# Substitutions in a minibinder against dihydrodipicolinate reductase

The target is dihydrodipicolinate reductase from Rhodobacterales.

Target sequence: MMWRSFLIGLLFLATPLQAQSVKLQAHEIEVLLTGNTAVGAWDGAAYRQYFEADGTTIYAQEGARSALGQWRVDAGKDEYQSLWTGDAVWEGWYVMEWDGDFFWVSKTTPPTPFEIVEGQSLVAE

Starting binder sequence: DEEEEEEFEEMAEMQMKLEKKKEAFFKKHGKHDALDAAWKVLKELVASGASEPKVKKAIRKAEAILEQ

Backbone model:
Amino acid sequence: MMWRSFLIGLLFLATPLQAQSVKLQAHEIEVLLTGNTAVGAWDGAAYRQYFEADGTTIYAQEGARSALGQWRVDAGKDEYQSLWTGDAVWEGWYVMEWDGDFFWVSKTTPPTPFEIVEGQSLVAE
Amino acid sequence: DEEEEEEFEEMAEMQMKLEKKKEAFFKKHGKHDALDAAWKVLKELVASGASEPKVKKAIRKAEAILEQ
Repeated sequence: MMWRSFLIGLLFLATPLQAQSVKLQAHEIEVLLTGNTAVGAWDGAAYRQYFEADGTTIYAQEGARSALGQWRVDAGKDEYQSLWTGDAVWEGWYVMEWDGDFFWVSKTTPPTPFEIVEGQSLVAE
Repeated sequence: DEEEEEEFEEMAEMQMKLEKKKEAFFKKHGKHDALDAAWKVLKELVASGASEPKVKKAIRKAEAILEQ
């Protein structure tokens, strides 16, 4: 009985496991972003975005001047939110992880991958 | 509602898989006009809140290009 269960478990473990996506909770988003830099591409243009602990964020995109804004995490929604200087409306994003990568996720955009670099790193090495 | 959120998360996962394939393809082959066009259609459908069958069709079209 137990040997049959082990064999079934071994067969299950021997097959490639499909990666499952995880939607980050608010505190996980806080830990991921605070004091760190997101690195990715938006519409084909490379960007870096730094998340200061005081709620300030700095966005640097290839070929453009830096943008300043505010950021926060809405614990009730498990949602990253940003408000850019000059804008009137907070924009919200889920953060999801799939197969070891992070993604910005919203209902109006396809998931957009990004990486985290520790600390403030607004200029590519 | 819960069913709508599950469908959203499933569709997001399909698109995350597609995005990783596109990244690998771009590194190997560079810019590709047919893929860029298919990706634009997908982005427009998502932005407009298009139905699940329409979004899935756009995903599969992009996948077909990636697998050439």

All structures and binding outcomes here are computed rather than measured, and may be mistaken.

## Gly49 to Glu

What does Gly49 to Glu do in a binder loop? Predicted binding is stronger, and this mutant becomes the best design so far. Glycine makes no lasting contact, whereas glutamate reaches the target's Thr108, probably extending the interface.

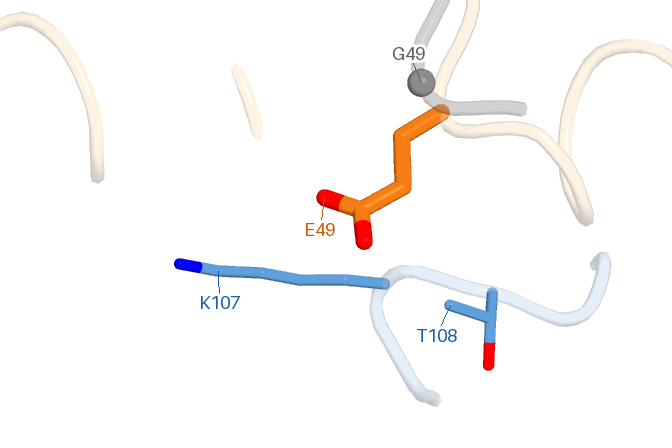
Gly49 to Glu near target Lys107 and Thr108, with the old residue gray, the new one orange and target residues blue. Only one of the repeated predictions is pictured each time, with dashes for its possible hydrogen bonds; a bond that most other predictions lack is treated as absent in the text.

## Glu49 to Leu

How does Glu49 to Leu fare in the same loop? The mutant is expected to be a far weaker binder, so glutamate stays. Glu49 rests against target Thr108, but with leucine the binder cannot be placed reliably. Glycine managed without that contact, so a greasy side chain may itself be unwelcome here.

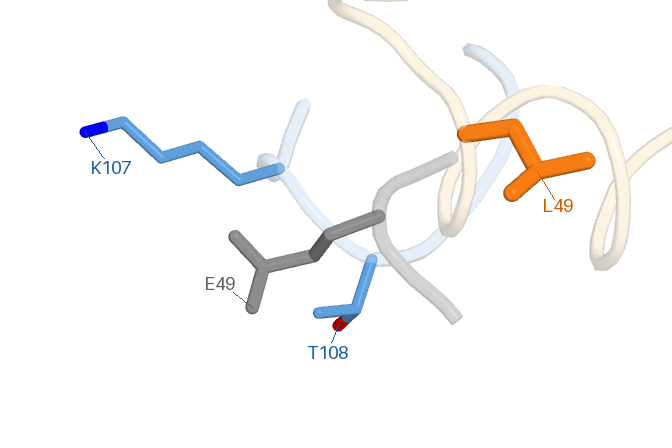
Glu49 to Leu, overlaid on the earlier pose beside target Lys107 and Thr108.

## Ala12 to Met, Met16 to Ile and Val46 to Glu

What if Ala12 to Met and Met16 to Ile in helix 1 accompany Val46 to Glu in helix 2? Predicted binding is far weaker, and all three are dropped. Met16 ordinarily lies against target Met96, Trp98, Phe103 and Pro111, and Val46 against Thr108, Thr109 and Pro110. The mutant has no dependable placement; crowding at 12, branching at 16 or charge at 46 could each be responsible.

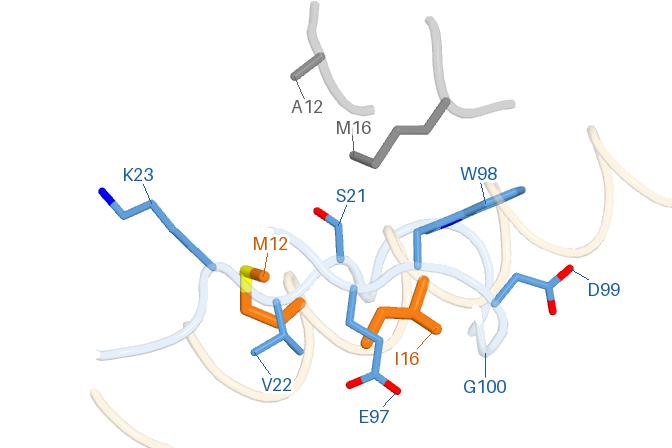
Met16 to Ile and Ala12 to Met, overlaid on the earlier pose near target Ser21, Lys23 and Trp98.

## Val41 to Ile and Val46 to Trp

What follows from Val41 to Ile and Val46 to Trp, both in helix 2? A far weaker binder is expected, and both valines stay. How the mutant docks is uncertain. Val41 has no regular target contact, so the likelier cause is bulky tryptophan where Val46 fits against target Thr108 through Pro110.

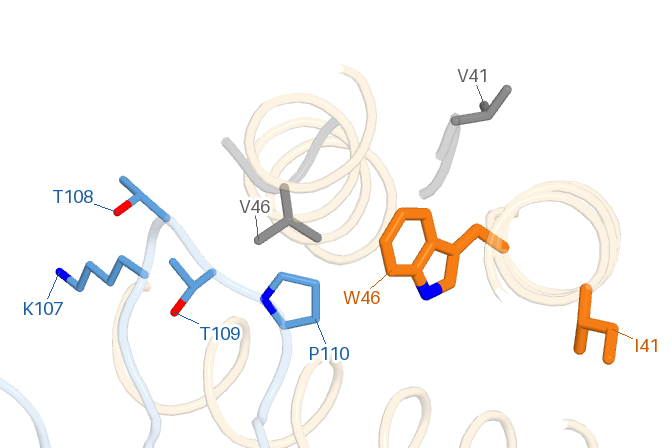
Val46 to Trp and Val41 to Ile, overlaid on the earlier pose with target Lys107 through Pro110.

## Met16 to Val and Lys17 to Trp

How does helix 1 take Met16 to Val with Lys17 to Trp? Predicted binding is much weaker, and neither is kept. Both original residues touch target Trp98, while the mutant finds no convincing fit. Valine may be too short to replace methionine, or tryptophan too large to replace lysine.

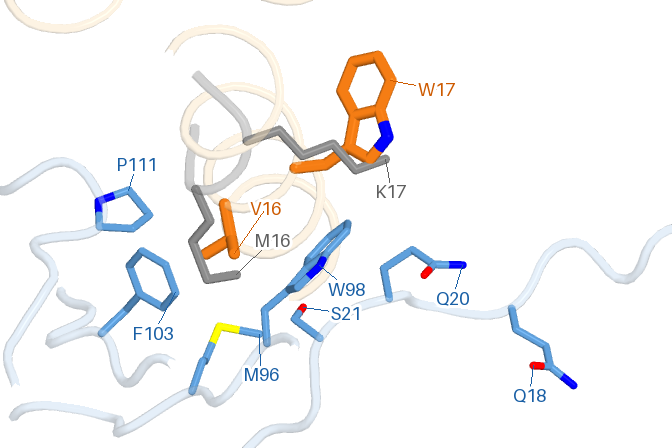
Met16 to Val and Lys17 to Trp near target Met96, Trp98, Phe103 and Pro111.

## Gln15 to Ile

What does Gln15 to Ile do alone in helix 1? It makes predicted binding far weaker and is discarded. Glutamine leans on target Pro111; with isoleucine, the binder's position becomes unclear. Branching next to the backbone may suit this helical site poorly.

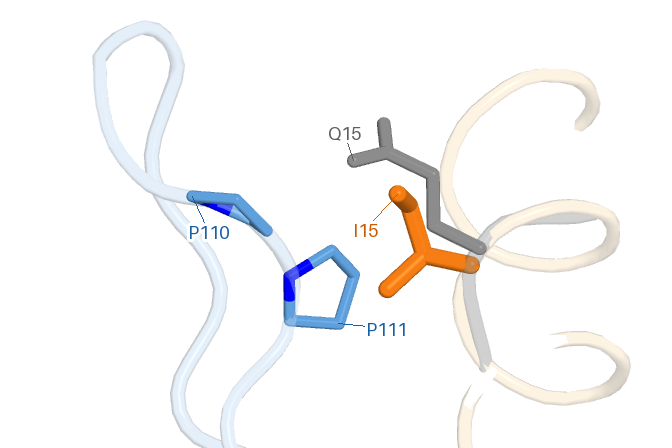
Gln15 to Ile, overlaid on the earlier pose beside target Pro110 and Pro111.

## Glu23 to Met, Trp39 to His and Glu49 to Gln

What comes of combining the helical substitutions Glu23 to Met and Trp39 to His with Glu49 to Gln? The mutant is expected to bind far more weakly and is set aside. No reliable complex emerges. Of the original residues, only Glu49 consistently touches the target, at Thr108. Its charge may matter, but this combination cannot establish that.

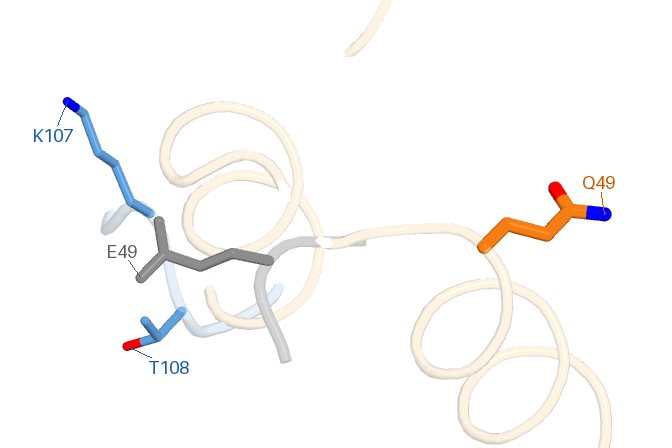
Glu49 to Gln, overlaid on the earlier pose beside target Lys107 and Thr108.

## Val46 to Ser

What about Val46 to Ser by itself? Predicted binding is far weaker, so valine remains. Valine's methyl groups meet target Thr108, Thr109 and Pro110, whereas serine leaves the docking uncertain. A smaller, polar side chain probably cannot supply that nonpolar packing.

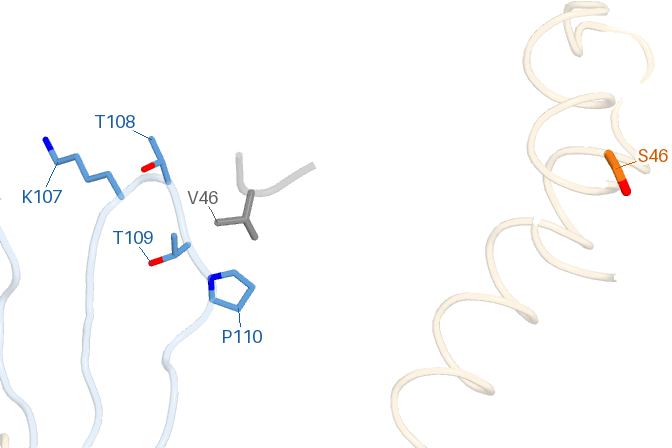
Val46 to Ser, overlaid on the earlier pose with target Lys107 through Pro110.

## Glu9 to Phe and Glu19 to His

How does helix 1 take Glu9 to Phe with Glu19 to His? A stronger binder is expected, and both join the best design so far. Glu9 forms a salt bridge with target Lys23; Phe9 instead lies against Lys23, Tyr94 and Met96, and binder Glu5 also loses its bridge to Lys23. His19 keeps glutamate's contact with target Pro113, though here not with Phe103. Aromatic packing plausibly outweighs the lost charge pairs, but neither substitution is tested alone.

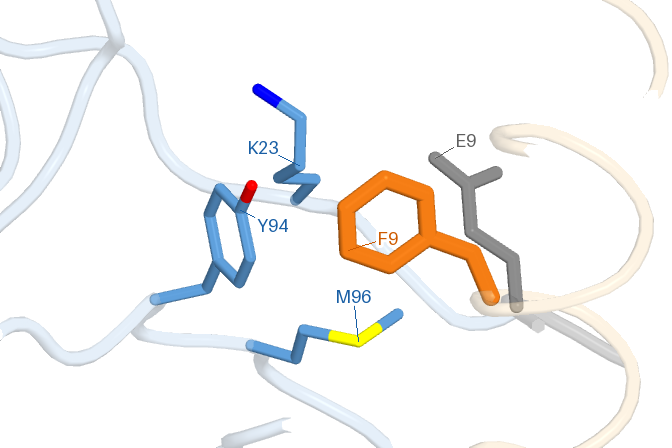
Glu9 to Phe beside target Lys23, Tyr94 and Met96.

## Ala47 to Gly

What is the effect of Ala47 to Gly in helix 2? Predicted binding weakens greatly, and alanine stays. Alanine only grazes target Thr108, yet the mutant cannot be docked with confidence. Glycine's flexibility may loosen the helix that presents the neighbouring Val46.

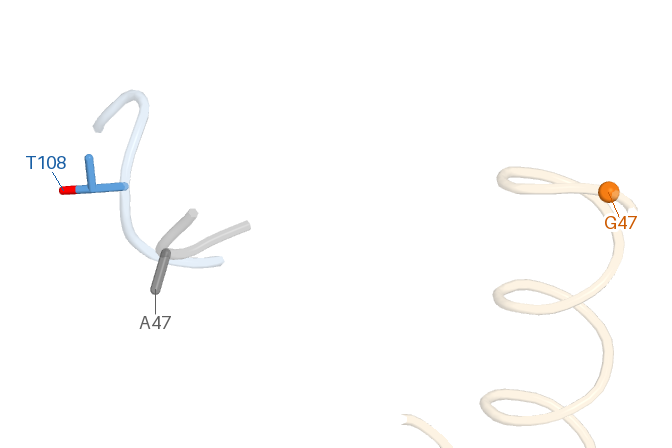
Ala47 to Gly, overlaid on the earlier pose beside target Thr108.

## Glu49 to Leu, with Phe9 and His19 present

How does Glu49 to Leu fare in the updated binder? Again a far weaker binder is expected, and glutamate is retained. A complex with Glu49 against target Thr108 gives way to an uncertain placement, so the helix 1 substitutions do not compensate.

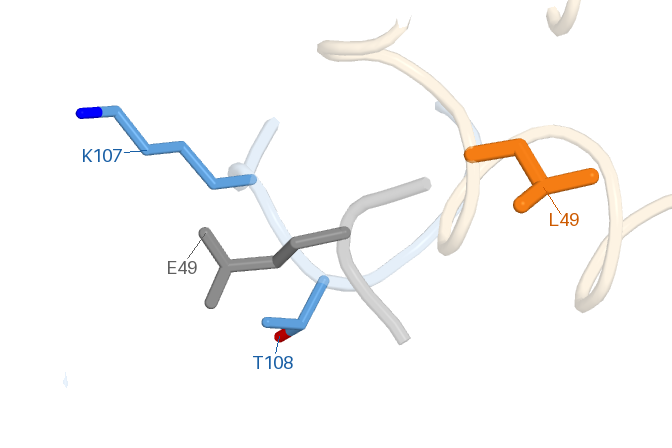
Glu49 to Leu, superimposed on the earlier pose near target Lys107 and Thr108.

## Glu23 to Met, Asp36 to Lys and Val55 to Ile

What happens with Glu23 to Met, Asp36 to Lys and Val55 to Ile, one in each helix? Predicted binding is far weaker, and none is kept. Binder Glu23 only brushes target Pro113, and none of these positions holds a lasting contact before or after. The contacts do not explain this result.

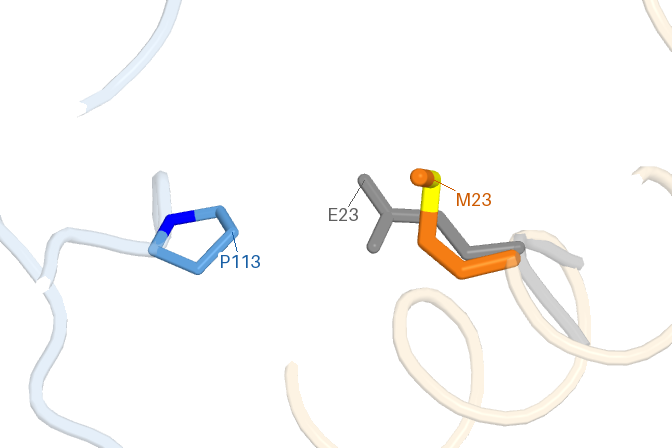
Glu23 to Met near target Pro113.

## Phe8 to Arg and Ala12 to Gln

What do Phe8 to Arg and Ala12 to Gln do in helix 1? The mutant is expected to be a weaker binder and is not adopted. Arg8 gives up phenylalanine's contacts with target Tyr94, Val105, Ser106 and Lys107, and binder Phe9 loses Tyr94. Gln12 reaches target Val105 and Pro111, which alanine only skims, while binder His19 and Trp39 gain target Thr112 and Pro110, respectively. These gains apparently cannot replace the aromatic ring.

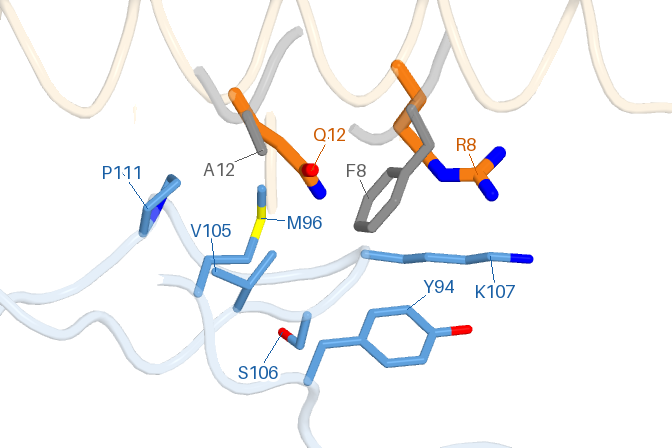
Phe8 to Arg and Ala12 to Gln near target Tyr94, Val105, Lys107 and Pro111.

## Glu13 to Leu, Gln15 to Met and Leu66 to Ile

What if Glu13 to Leu and Gln15 to Met in helix 1 accompany Leu66 to Ile in helix 3? Predicted binding is stronger, and all three enter the best design so far. Leu13 trades glutamate's hydrogen bond to target Ser21 for contact with Gln18, while staying against Trp98. Met15 touches target Pro110 as well as Pro111, and binder Ala12 settles against target Met96. Position 66 has no regular contact either way. Better nonpolar packing is a reasonable explanation, though no single substitution can be credited.

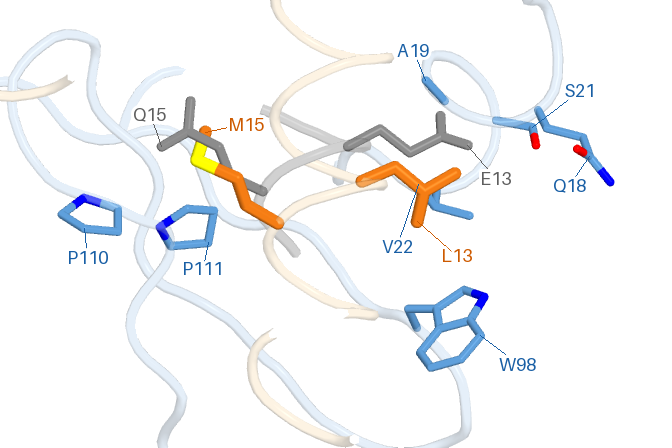
Glu13 to Leu and Gln15 to Met near target Gln18, Ser21, Trp98, Pro110 and Pro111.

## His32 to Lys

What does His32 to Lys do in a binder loop? A much weaker binder is expected, so histidine stays. Neither side chain steadily touches the target. Elsewhere, binder Lys43 loses its salt bridge to target Asp43 and binder Lys20 leaves target Phe103, although Leu13 gains target Val22. The effect seems indirect, perhaps a shift in how the helices sit.

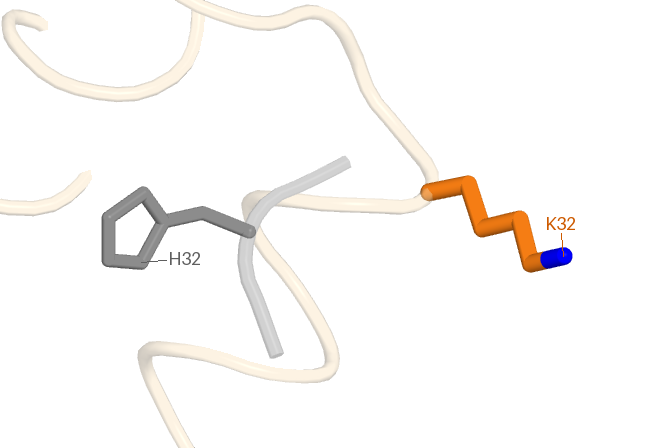
His32 to Lys, with the old binder overlaid on the new pose and no target residue close enough to draw.

## Ala12 to Val, Lys17 to Phe and Lys20 to Val

How does helix 1 respond to Ala12 to Val, Lys17 to Phe and Lys20 to Val? Predicted binding is far weaker, and the set is dropped. Beforehand, Ala12 touches target Met96 and Lys17 target Trp98, while Lys20 pairs with target Asp99 and Asp101 and hydrogen-bonds to the Asp99 backbone. The mutant has no trustworthy placement. Valine cannot make those polar bonds, a likely cost, though bulk at 12 or 17 may contribute.

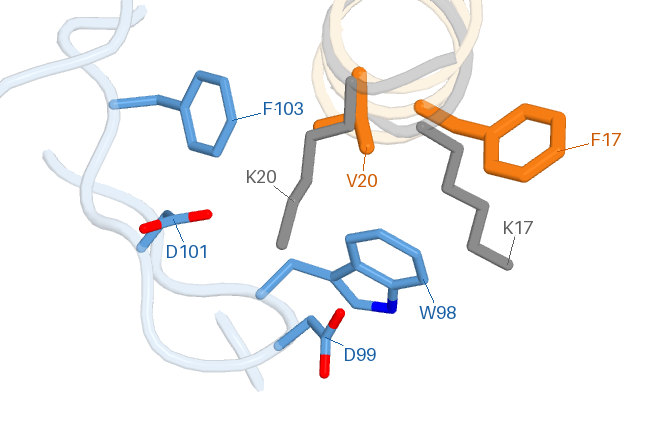
Lys20 to Val and Lys17 to Phe, overlaid on the earlier pose with target Trp98, Asp99, Asp101 and Phe103.

## Glu6 to Tyr, Phe8 to Asn and Phe9 to Tyr

What results from Glu6 to Tyr, Phe8 to Asn and Phe9 to Tyr, early in helix 1? The mutant is expected to be a far weaker binder and is discarded. Asn8 loses phenylalanine's contacts, Tyr9 retains only target Met96, and position 6 stays unengaged. Binder Ala12 and Lys20 also lose packing, while His19 gains a hydrogen bond to the target's Pro111 backbone and Trp39 reaches target Pro110. Removing Phe8 is again a suspect, though never tested alone.

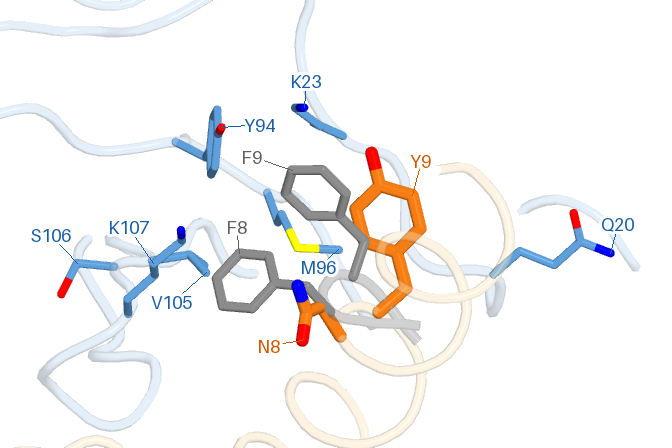
Phe9 to Tyr and Phe8 to Asn near target Lys23, Tyr94, Met96 and Val105.

## Lys61 to Thr

What does Lys61 to Thr do in helix 3? Predicted binding is essentially unchanged, and the best design so far keeps lysine. Neither residue makes a lasting target contact, which fits the outcome.

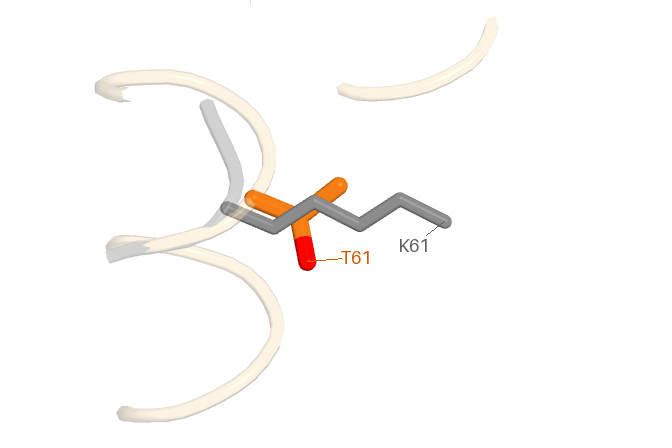
Lys61 to Thr, with no target residue close enough to draw.

## The best design and what the target wants

The best design overall carries Glu9 to Phe, Glu13 to Leu, Gln15 to Met, Glu19 to His, Gly49 to Glu and Leu66 to Ile. Its interface is modelled with confidence, and its predicted binding is far stronger than the starting design's.

Final binder sequence: DEEEEEEFFEMALMMMKLHKKKEAFFKKHGKHDALDAAWKVLKELVASEASEPKVKKAIRKAEAIIEQ

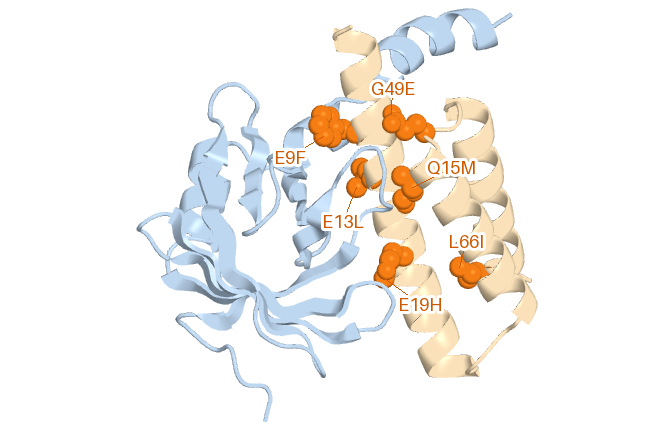
The final complex, with the target pale blue, the binder pale orange and side chains that differ from the start as orange spheres.

The predictions favor a largely nonpolar face on binder helix 1: phenylalanines at 8 and 9 around target Tyr94, a small alanine at 12 against Met96, leucine at 13 and methionine at 16 against Trp98, and an unbranched methionine at 15 over Pro110 and Pro111. Alongside these, binder Lys17 meets target Trp98, and His19 meets target Phe103 and Pro113. Several of these preferences rest on combined substitutions.

They also favor positive charge at binder positions 20 and 43, facing the target's aspartates, and a compact valine at 46, alanine at 47 and glutamate at 49 near target Thr108. They argue against removing Phe8 or Lys20, branching next to the backbone at 15 or 16, polar or bulky residues at 46, glycine at 47, leucine at 49 and, despite its distance from the target, lysine at 32.